# Nanobody mutations at a helical site on a DUF2383 protein

The target is a DUF2383 domain-containing protein from Eubacteriales: MSRYQLLLEELIKGLKMGVDAINAIESHIESADMKAEVLKQKAYYEKKILEGQVLKEDFKDSKTMATALETAFLKSMTKAKVMMDDSDAHIAEMLIQGCNMLIIELNQLVNHKDMDERICAYIQNILDQQQEHMDVLKKYL

The starting binder is a 114-residue nanobody: QVQLVETGGGLVQPGGSLRLSCTASGFTFSSYYMTWYRQAPGKQRELVAVISISSGSANYTDSVRGRFTISRDNTKNMVYLQMNSLKPEDTAVYYCNVADNGSWGQGTQVTVSS

Structure prediction before any mutation:
């Protein structure tokens, strides 16, 4: 598997983790406006998953599984926190923490000098959107 | 400057078909994956389909899978959306876009009504 296919597989798994986290907590959100924002974010992740799978095919070749360790960690933290305290403010806090983790990881990837232009653009779109999502979520803390 | 021009919309009965076209300019068309989106009144713009640079891979949102087909012609800088078995729920303005980001065209209206 090419280096870019592995990177995109890892990123797609992270986006799927975002969808899983939203699925686990969306029924606990009381504010209609917050629920709408979170569901909009879920649709955004679903979109980027579909796009990432297509983009990955443009970098072909081998079949190596990307790690899912960070995906499992975030999912576990989100579910545990929601079970103990499912207030809108607590949910927003946990979602913001997940966004920050993803932003850090994606910036580390983009800072590599030899990154393919198409991959950088895909990642940068996610970075910008994650920041916008967090800024909306802050209003519910 | 990225320019995207969508055509082929119209009024059609449920179960009917339409073929949308998108002419793209202002970027190296064959280097980017292309997408179709749609926006119904009062709703957010949503992904419909995405196609790879070589047409070797395509993905669809679940609501259109099996009914819509995205294709492209890199020699003409065009992307297409074949829409079959149309339902009233498919009524929307349809937009193409360049995959990573870009300008939006004016879109093309598709209305499915009996």
């Amino acid at each position: 598997m090419s280096r870019y296919q592995l990177l995109l597989e890892e990123l797609i798994k992270g986006l799927k983790m975002g969808v899983d986290a939203i699925n686990a907590i969306e029924s606990h959100i009381e504010s209609a406006d917050m629920k709408a924002e979170v569901l909009k974010q879920k649709a955004y992740y679903e979109k980027k998953i579909l796009e990432g799978q297509v983009l990955k095919e443009d970098f072909k070749d081998s079949k190596t599984m990307a790690t899912a360790l960070e995906t499992a960690f975030l999912k576990s933290m989100t579910k545990a926190k929601v079970m103990m305290d499912d207030s809108d403010a607590h949910i927003a806090e946990m979602l913001i923490q997940g966004c920050n983790m993803l932003i850090i990881e994606l910036n580390q990837l983009v800072n590599h000098k030899d990154m393919d232009e198409r991959i950088c653009a895909y990642i940068q779109n996610i970075l910008d959107q994650q920041q916008e999502h967090m800024d909306v979520l802050k209003k519910y803390l | 400057q990225v320019q995207l021009v969508e055509t082929g919309g119209g009024l059609v009965q449920p179960g009917g078909s339409l073929r949308l076209s998108c002419t793209a300019s202002g970027f190296t068309f064959s280097s980017y994956y292309m997408t179709w989106y749609r926006q119904a009144p009062g709703k957010q713009r949503e992904l419909v389909a995405v196609i790879s640079i070589s047409s070797g891979s395509a993905n669809y949102t679940d609501s259109v899978r099996g009914r819509f087909t995205i294709s492209r012609d890199n020699t003409k800088n065009m992307v297409y959306l074949q829409m079959n078995s149309l339902k009233p729920e498919d009524t929307a303005v349809y937009y193409c876009n360049v995959a990573d980001n870009g300008s939006w065209g004016q879109g093309t209206q598709v209305t499915v009504s009996s």

The site is helical, with hydrophobic Leu50, Val54 and Leu55 among charged residues that include Lys47, Lys48, Glu51, Glu57, Asp58, Glu117 and Arg118. Numbering is sequential along each chain, rather than by an antibody scheme.

At the start, the binder's Tyr33 (CDR1) and Tyr37 (framework) hydrogen-bond to target Glu51. Its framework residues Gln44 and Leu47 rest against Lys40 and Lys47, respectively, while CDR2 covers the stretch from Leu50 to Asp58.

All structures and binding outcomes here are predictions from modeled interfaces, not measurements. Each design adds mutations to the reference, the best design up to that point.

## 1. Y32R and Y33F

Y32R with Y33F is predicted to bind far more weakly than the reference, and no reliable pose emerges. In the reference, these CDR1 tyrosines hydrogen-bond to target Glu117 and Glu51, respectively. Phenylalanine lacks the hydroxyl that bonds to Glu51, a plausible cost, but the mutations are not separated.

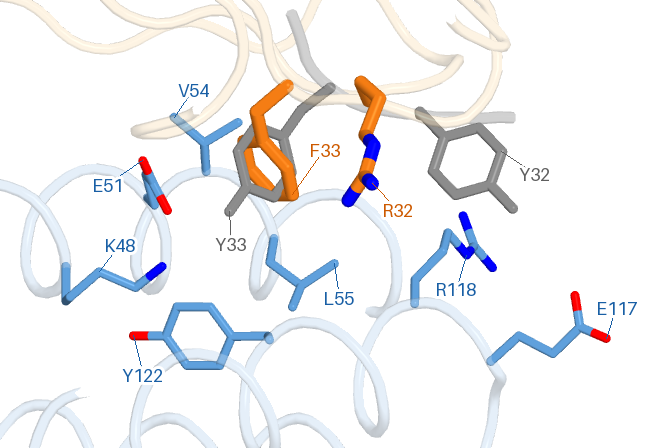
Y32R and Y33F near target Glu51, Leu55, Glu117 and Arg118, with old side chains gray, new ones orange and target residues blue. Here and below, any dashes link polar atoms that lie close in one sampled model; a bond that most other predictions lack is treated as absent in the text.

## 2. N59G and D100I

N59G with D100I is expected to be detrimental to binding, and its placement is uncertain. Glycine removes the CDR2 side chain that hydrogen-bonds to target Gln53 and the Leu50 backbone. In CDR3, isoleucine replaces an aspartate that only grazes target Ala121, Tyr122 and Asn125. Either change could be responsible.

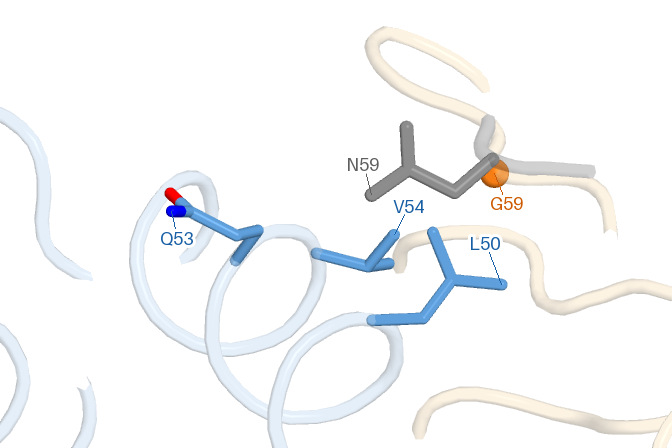
N59G beside target Leu50, Gln53 and Val54.

## 3. S57G and D100S

Compared with the reference, the binder carrying S57G and D100S shows essentially unchanged predicted affinity. CDR2 position 57 gives up packing against target Glu57 and only brushes Val54, while binder Val50 loses contact with Glu51. Ser100 remains marginal, now near target Lys48 and Glu51.

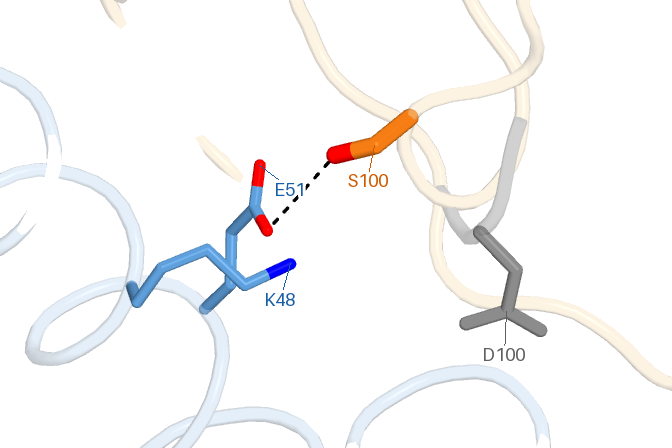
D100S near target Lys48 and Glu51, with the old binder laid onto the new pose.

## 4. I53S and N59G

I53S with N59G is predicted to bind more tightly and becomes the reference. In CDR2, Ile53 merely packs against target Asp58, whereas Ser53 hydrogen-bonds to it through both side chain and backbone. A small hydroxyl group suits a carboxylate better than a hydrocarbon does. This may outweigh the loss of the binder's Asn59 hydrogen bonds, although the pair does not isolate either effect.

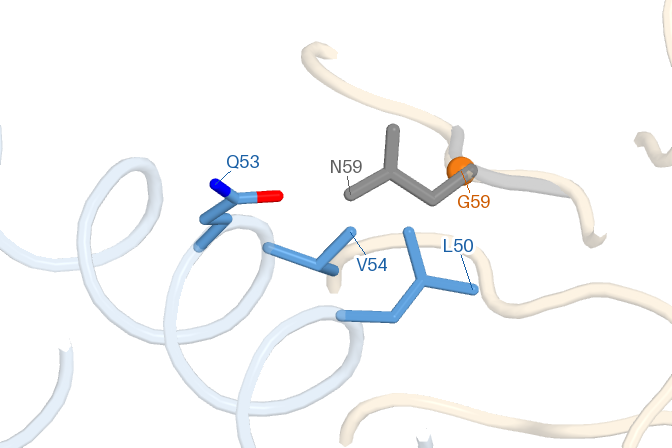
N59G with target Leu50, Gln53 and Val54.

## 5. S53V and G59N

S53V with G59N is expected to be unfavorable for binding. Asn59 recovers its contacts with target Leu50, Gln53 and Val54, but Val53 only packs against Asp58, and binder Ser31 loses a backbone hydrogen bond to Arg118. Polar contact with Asp58 appears to matter more than the restored asparagine.

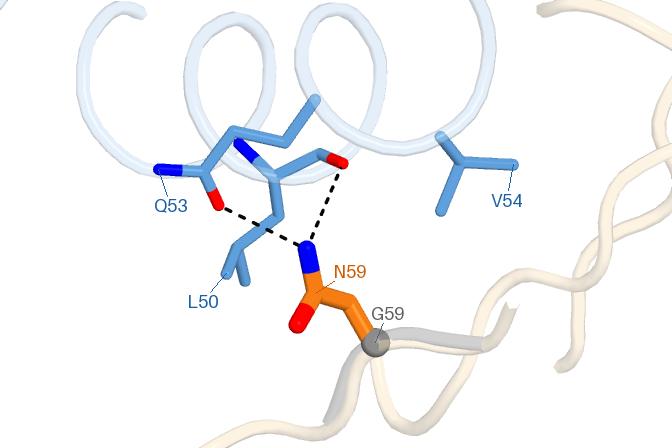
G59N beside target Leu50, Gln53 and Val54.

## 6. Y33H

The binder carrying Y33H shows a large predicted loss of affinity and has no dependable pose. Tyr33 hydrogen-bonds to target Glu51 while packing against Glu51, Val54 and Leu55. The shorter histidine probably cannot fill both roles.

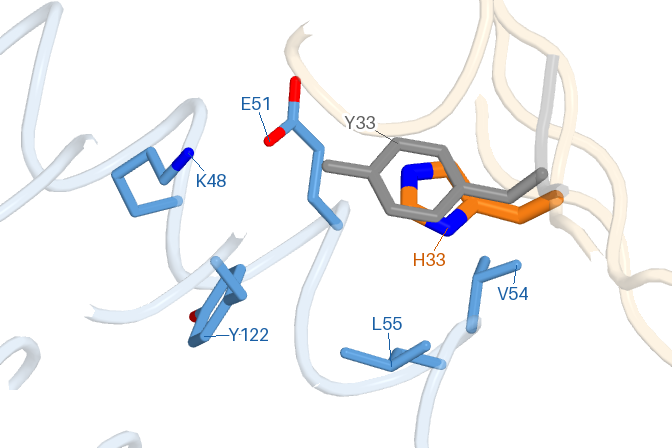
Y33H among target Lys48, Glu51, Val54, Leu55 and Tyr122.

## 7. S53T and S57I

S53T with S57I is predicted to bind more weakly than the reference. Thr53 keeps a side-chain hydrogen bond to target Asp58 and packs against it, but loses the backbone bond. Ile57 adds packing against Val54 to the existing Glu57 contact. The branched side chains may hinder the loop's close approach, despite the added packing.

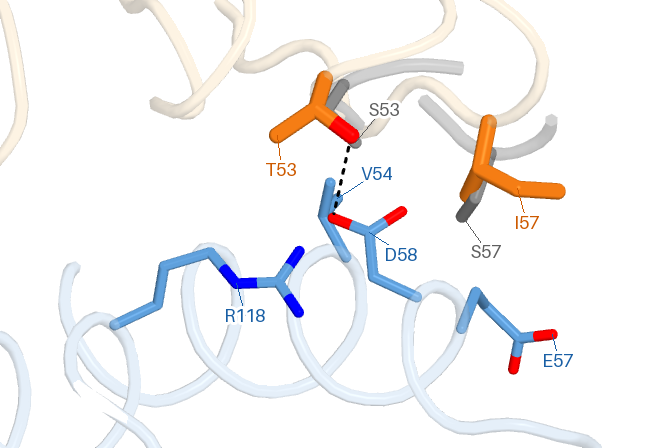
S53T and S57I near target Val54, Glu57 and Asp58.

## 8. Y33R and S53K

Y33R with S53K is expected to be very detrimental to binding, and no pose is well supported. The positive charges replace residues that hydrogen-bond to target Glu51 and Asp58. Charge complementarity seems insufficient here, perhaps because long, flexible side chains fit poorly in place of the ring and the small serine.

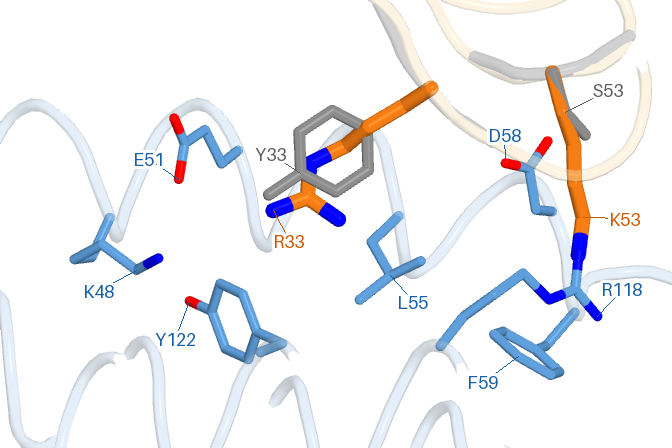
Y33R and S53K near target Glu51, Leu55 and Asp58, with the variant laid onto the earlier design's pose.

## 9. S57A

The binder carrying S57A shows a gain in predicted affinity and becomes the reference. Alanine packs against target Glu57 just as serine does, so the contacts do not explain the gain. One possibility is that it avoids burying an unpaired hydroxyl while remaining small.

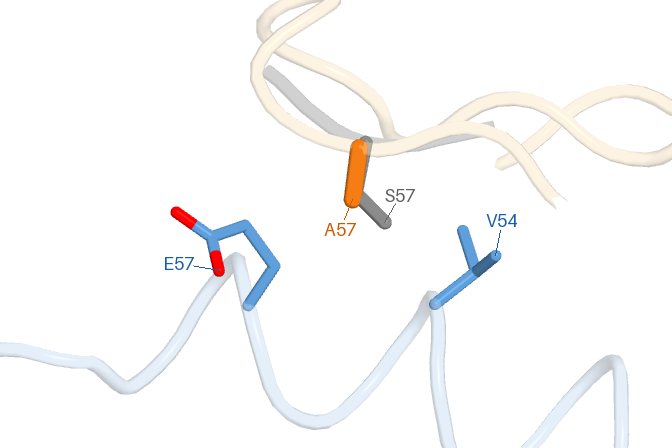
S57A beside target Val54 and Glu57.

## 10. S31R and Y32E

S31R with Y32E is predicted to bind more tightly and is carried forward as the reference. In CDR1, Ser31 makes only slight contact with target Arg118. Arg31 forms a salt bridge with Glu117 and a backbone hydrogen bond to Arg118, despite lying near that like charge. Glu32 gives up the tyrosine's packing against Arg118.

Elsewhere, binder Val50 gains packing against Glu51, and Ser55 a backbone hydrogen bond to Asp58. The salt bridge is a plausible contributor, but neither mutation is tested alone.

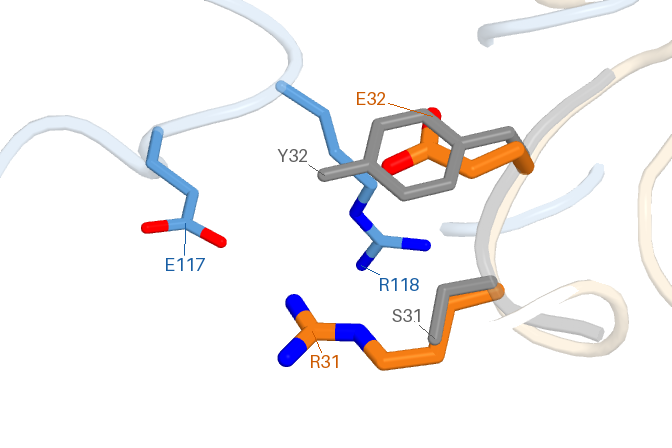
S31R and Y32E with target Glu117 and Arg118.

## 11. S53N and D100A

S53N with D100A is expected to weaken binding greatly, and the complex is poorly defined. Asparagine replaces the serine that bonds to target Asp58. Alanine removes Asp100, which in this reference forms a salt bridge with target Lys48 and packs against Asn125, though close to the like-charged Glu51. Both changes may contribute.

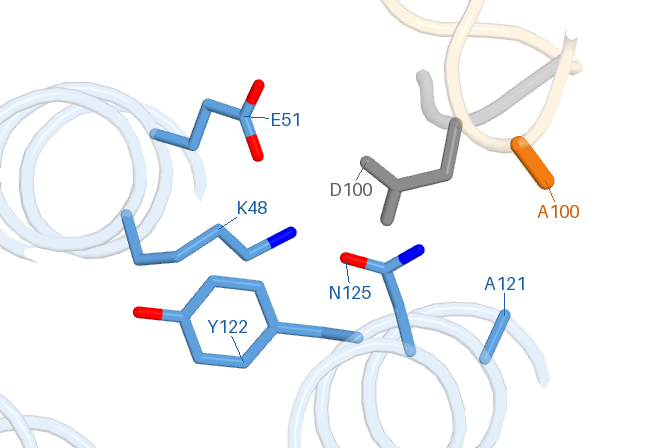
D100A near target Lys48, Glu51 and Asn125.

## 12. S55G and A57S

The binder carrying S55G and A57S shows a large loss of predicted affinity. In CDR2, Ser55 packs against target Glu57 and bonds to Asp58 through its backbone, whereas Gly55 makes no stable contact. Binder Ser54 also loses its bond to Asp58, although Tyr33 gains packing against Val54. Glycine may loosen the loop, and A57S, while still touching Glu57, reverses an earlier gain.

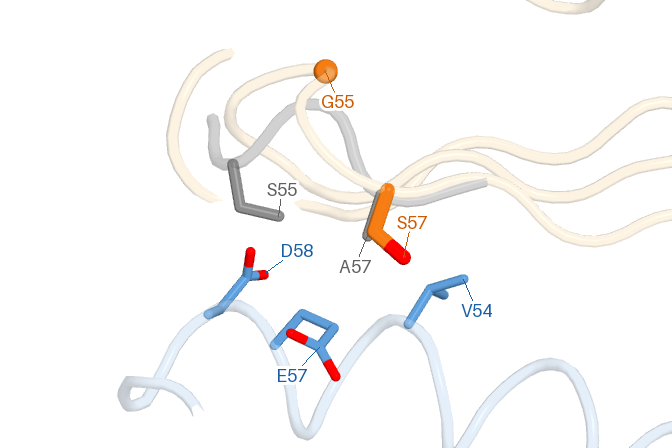
S55G and A57S near target Val54, Glu57 and Asp58.

## 13. D100L

D100L is predicted to bind more weakly than the reference. Leucine makes no lasting target contact, giving up the Lys48 salt bridge and the packing against Asn125. Aspartate thus appears useful in this reference, although it is peripheral and replaceable by serine in design 3.

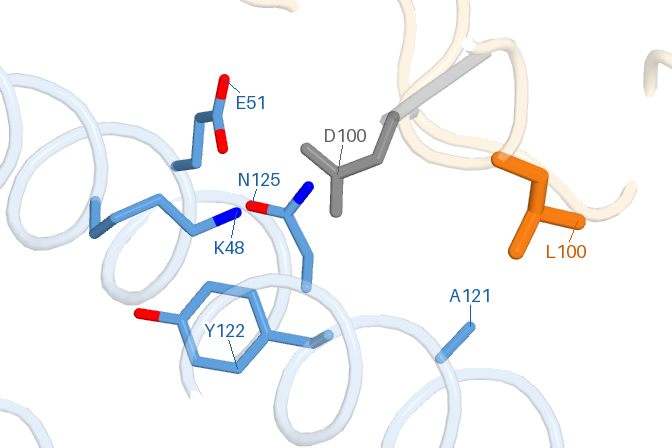
D100L near target Lys48, Glu51 and Asn125.

## 14. I51G and D100V

I51G with D100V is expected to be very unfavorable for binding and yields no trustworthy pose. Valine cannot form the salt bridge to target Lys48. Binder Ile51 hardly contacts Val54, so any added cost of glycine may come from weaker internal support for CDR2.

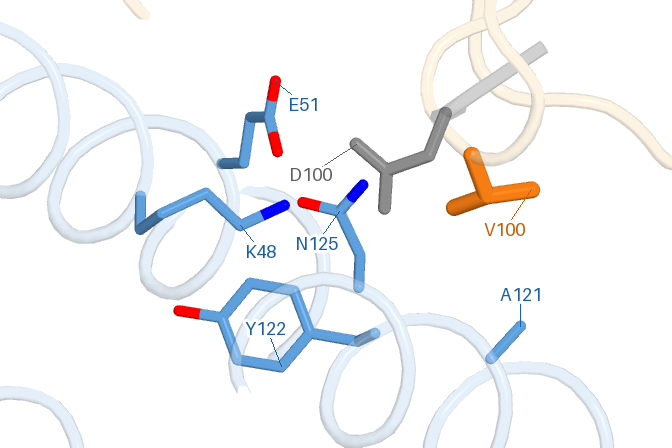
D100V near target Lys48, Glu51 and Asn125.

## 15. S54K

The binder carrying S54K shows about the same predicted affinity, and the reference is retained. In CDR2, Lys54 only skims target Asp58 and forms no salt bridge. The backbone bonds from binder positions 54 and 55 to Asp58 disappear, as does Ser55 packing against Glu57. New packing by binder Tyr33 and Ala57 against Val54 may compensate.

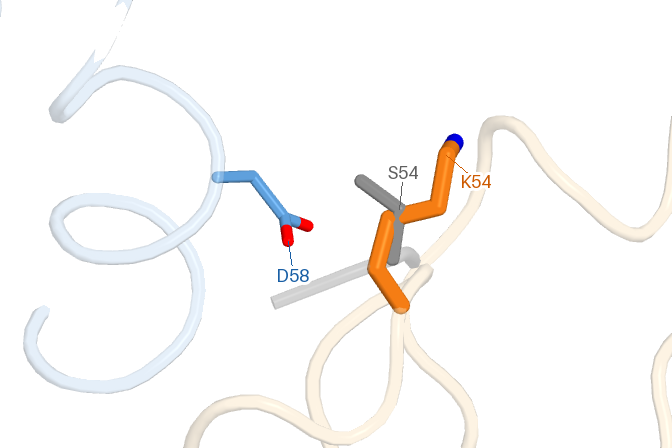
S54K beside target Asp58.

## 16. Y33H

Y33H, now on the updated reference, is again predicted to bind far more weakly. Histidine still packs against target Glu51 but loses the hydrogen bond and the Leu55 contact. Binder Tyr37 also loses its bond to Glu51, and Ser55 its packing against Glu57. New contacts from binder Ser54 to Asp58 and Ala57 to Val54 do not compensate, supporting a central role for Tyr33.

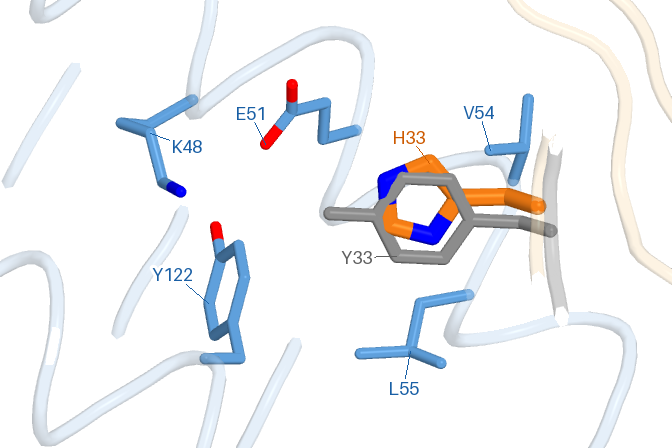
Y33H among target Lys48, Glu51, Val54, Leu55 and Tyr122.

## 17. S53I

S53I is expected to be very detrimental to binding. Isoleucine keeps the backbone bond to target Asp58 but replaces the side-chain hydrogen bond with packing. Binder Arg31 and Ser54 lose their backbone bonds to Arg118 and Asp58, and Ser55 loses contact with Glu57. This single reversion shows the preference for serine in this background, plausibly for both its hydroxyl and its size.

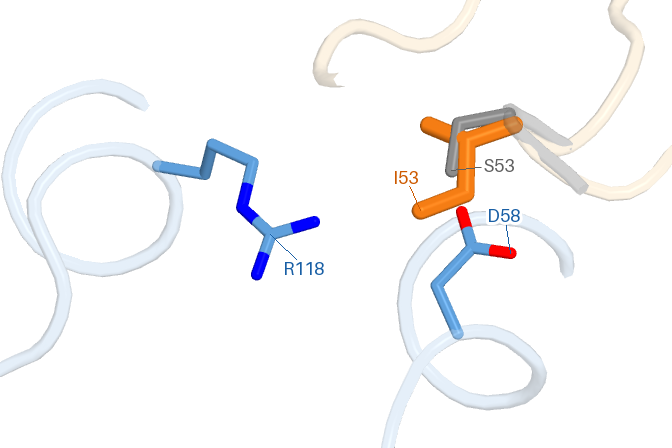
S53I with target Asp58 and Arg118.

## Final design and site preferences

Design 10 is the best overall, carrying S31R, Y32E, I53S, S57A and N59G. Its interface is confidently modeled, and it is predicted to bind far better than the start.

Its sequence is: QVQLVETGGGLVQPGGSLRLSCTASGFTFSREYMTWYRQAPGKQRELVAVISSSSGAAGYTDSVRGRFTISRDNTKNMVYLQMNSLKPEDTAVYYCNVADNGSWGQGTQVTVSS

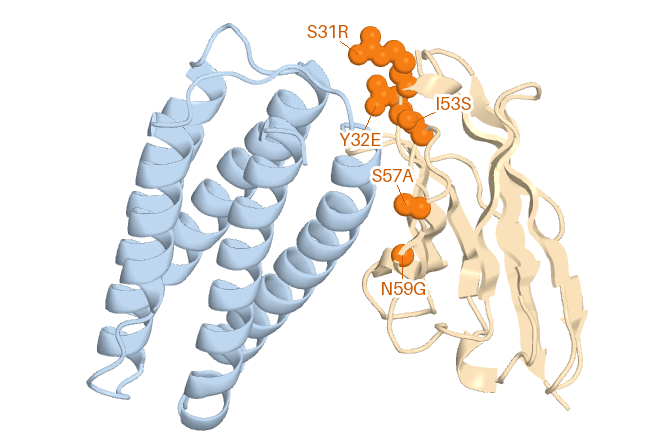
The final complex, with the target pale blue, the binder pale orange and side chains that differ from the start as orange spheres.

The predictions favor Tyr33 as an anchor, with its hydroxyl on target Glu51 and its ring against Leu55. Binder Tyr37, Gln44, Leu47 and Val50 also contact the target but are never varied. CDR2 does best with small side chains: Ser53 bonded to target Asp58, Ala57 against Glu57, and possibly Ser55 between them. Binder position 54 tolerates lysine, and the final design needs no side chain at position 59.

Charge is favored where it finds a partner, as with binder Asp100 at target Lys48 and Arg31, introduced alongside Glu32, at Glu117. The predictions argue against replacing Tyr33, enlarging Ser53 or putting a hydrophobic residue at position 100. Glycine at 51 or 55 and isoleucine at 57 also warrant caution, although each is seen only with another mutation.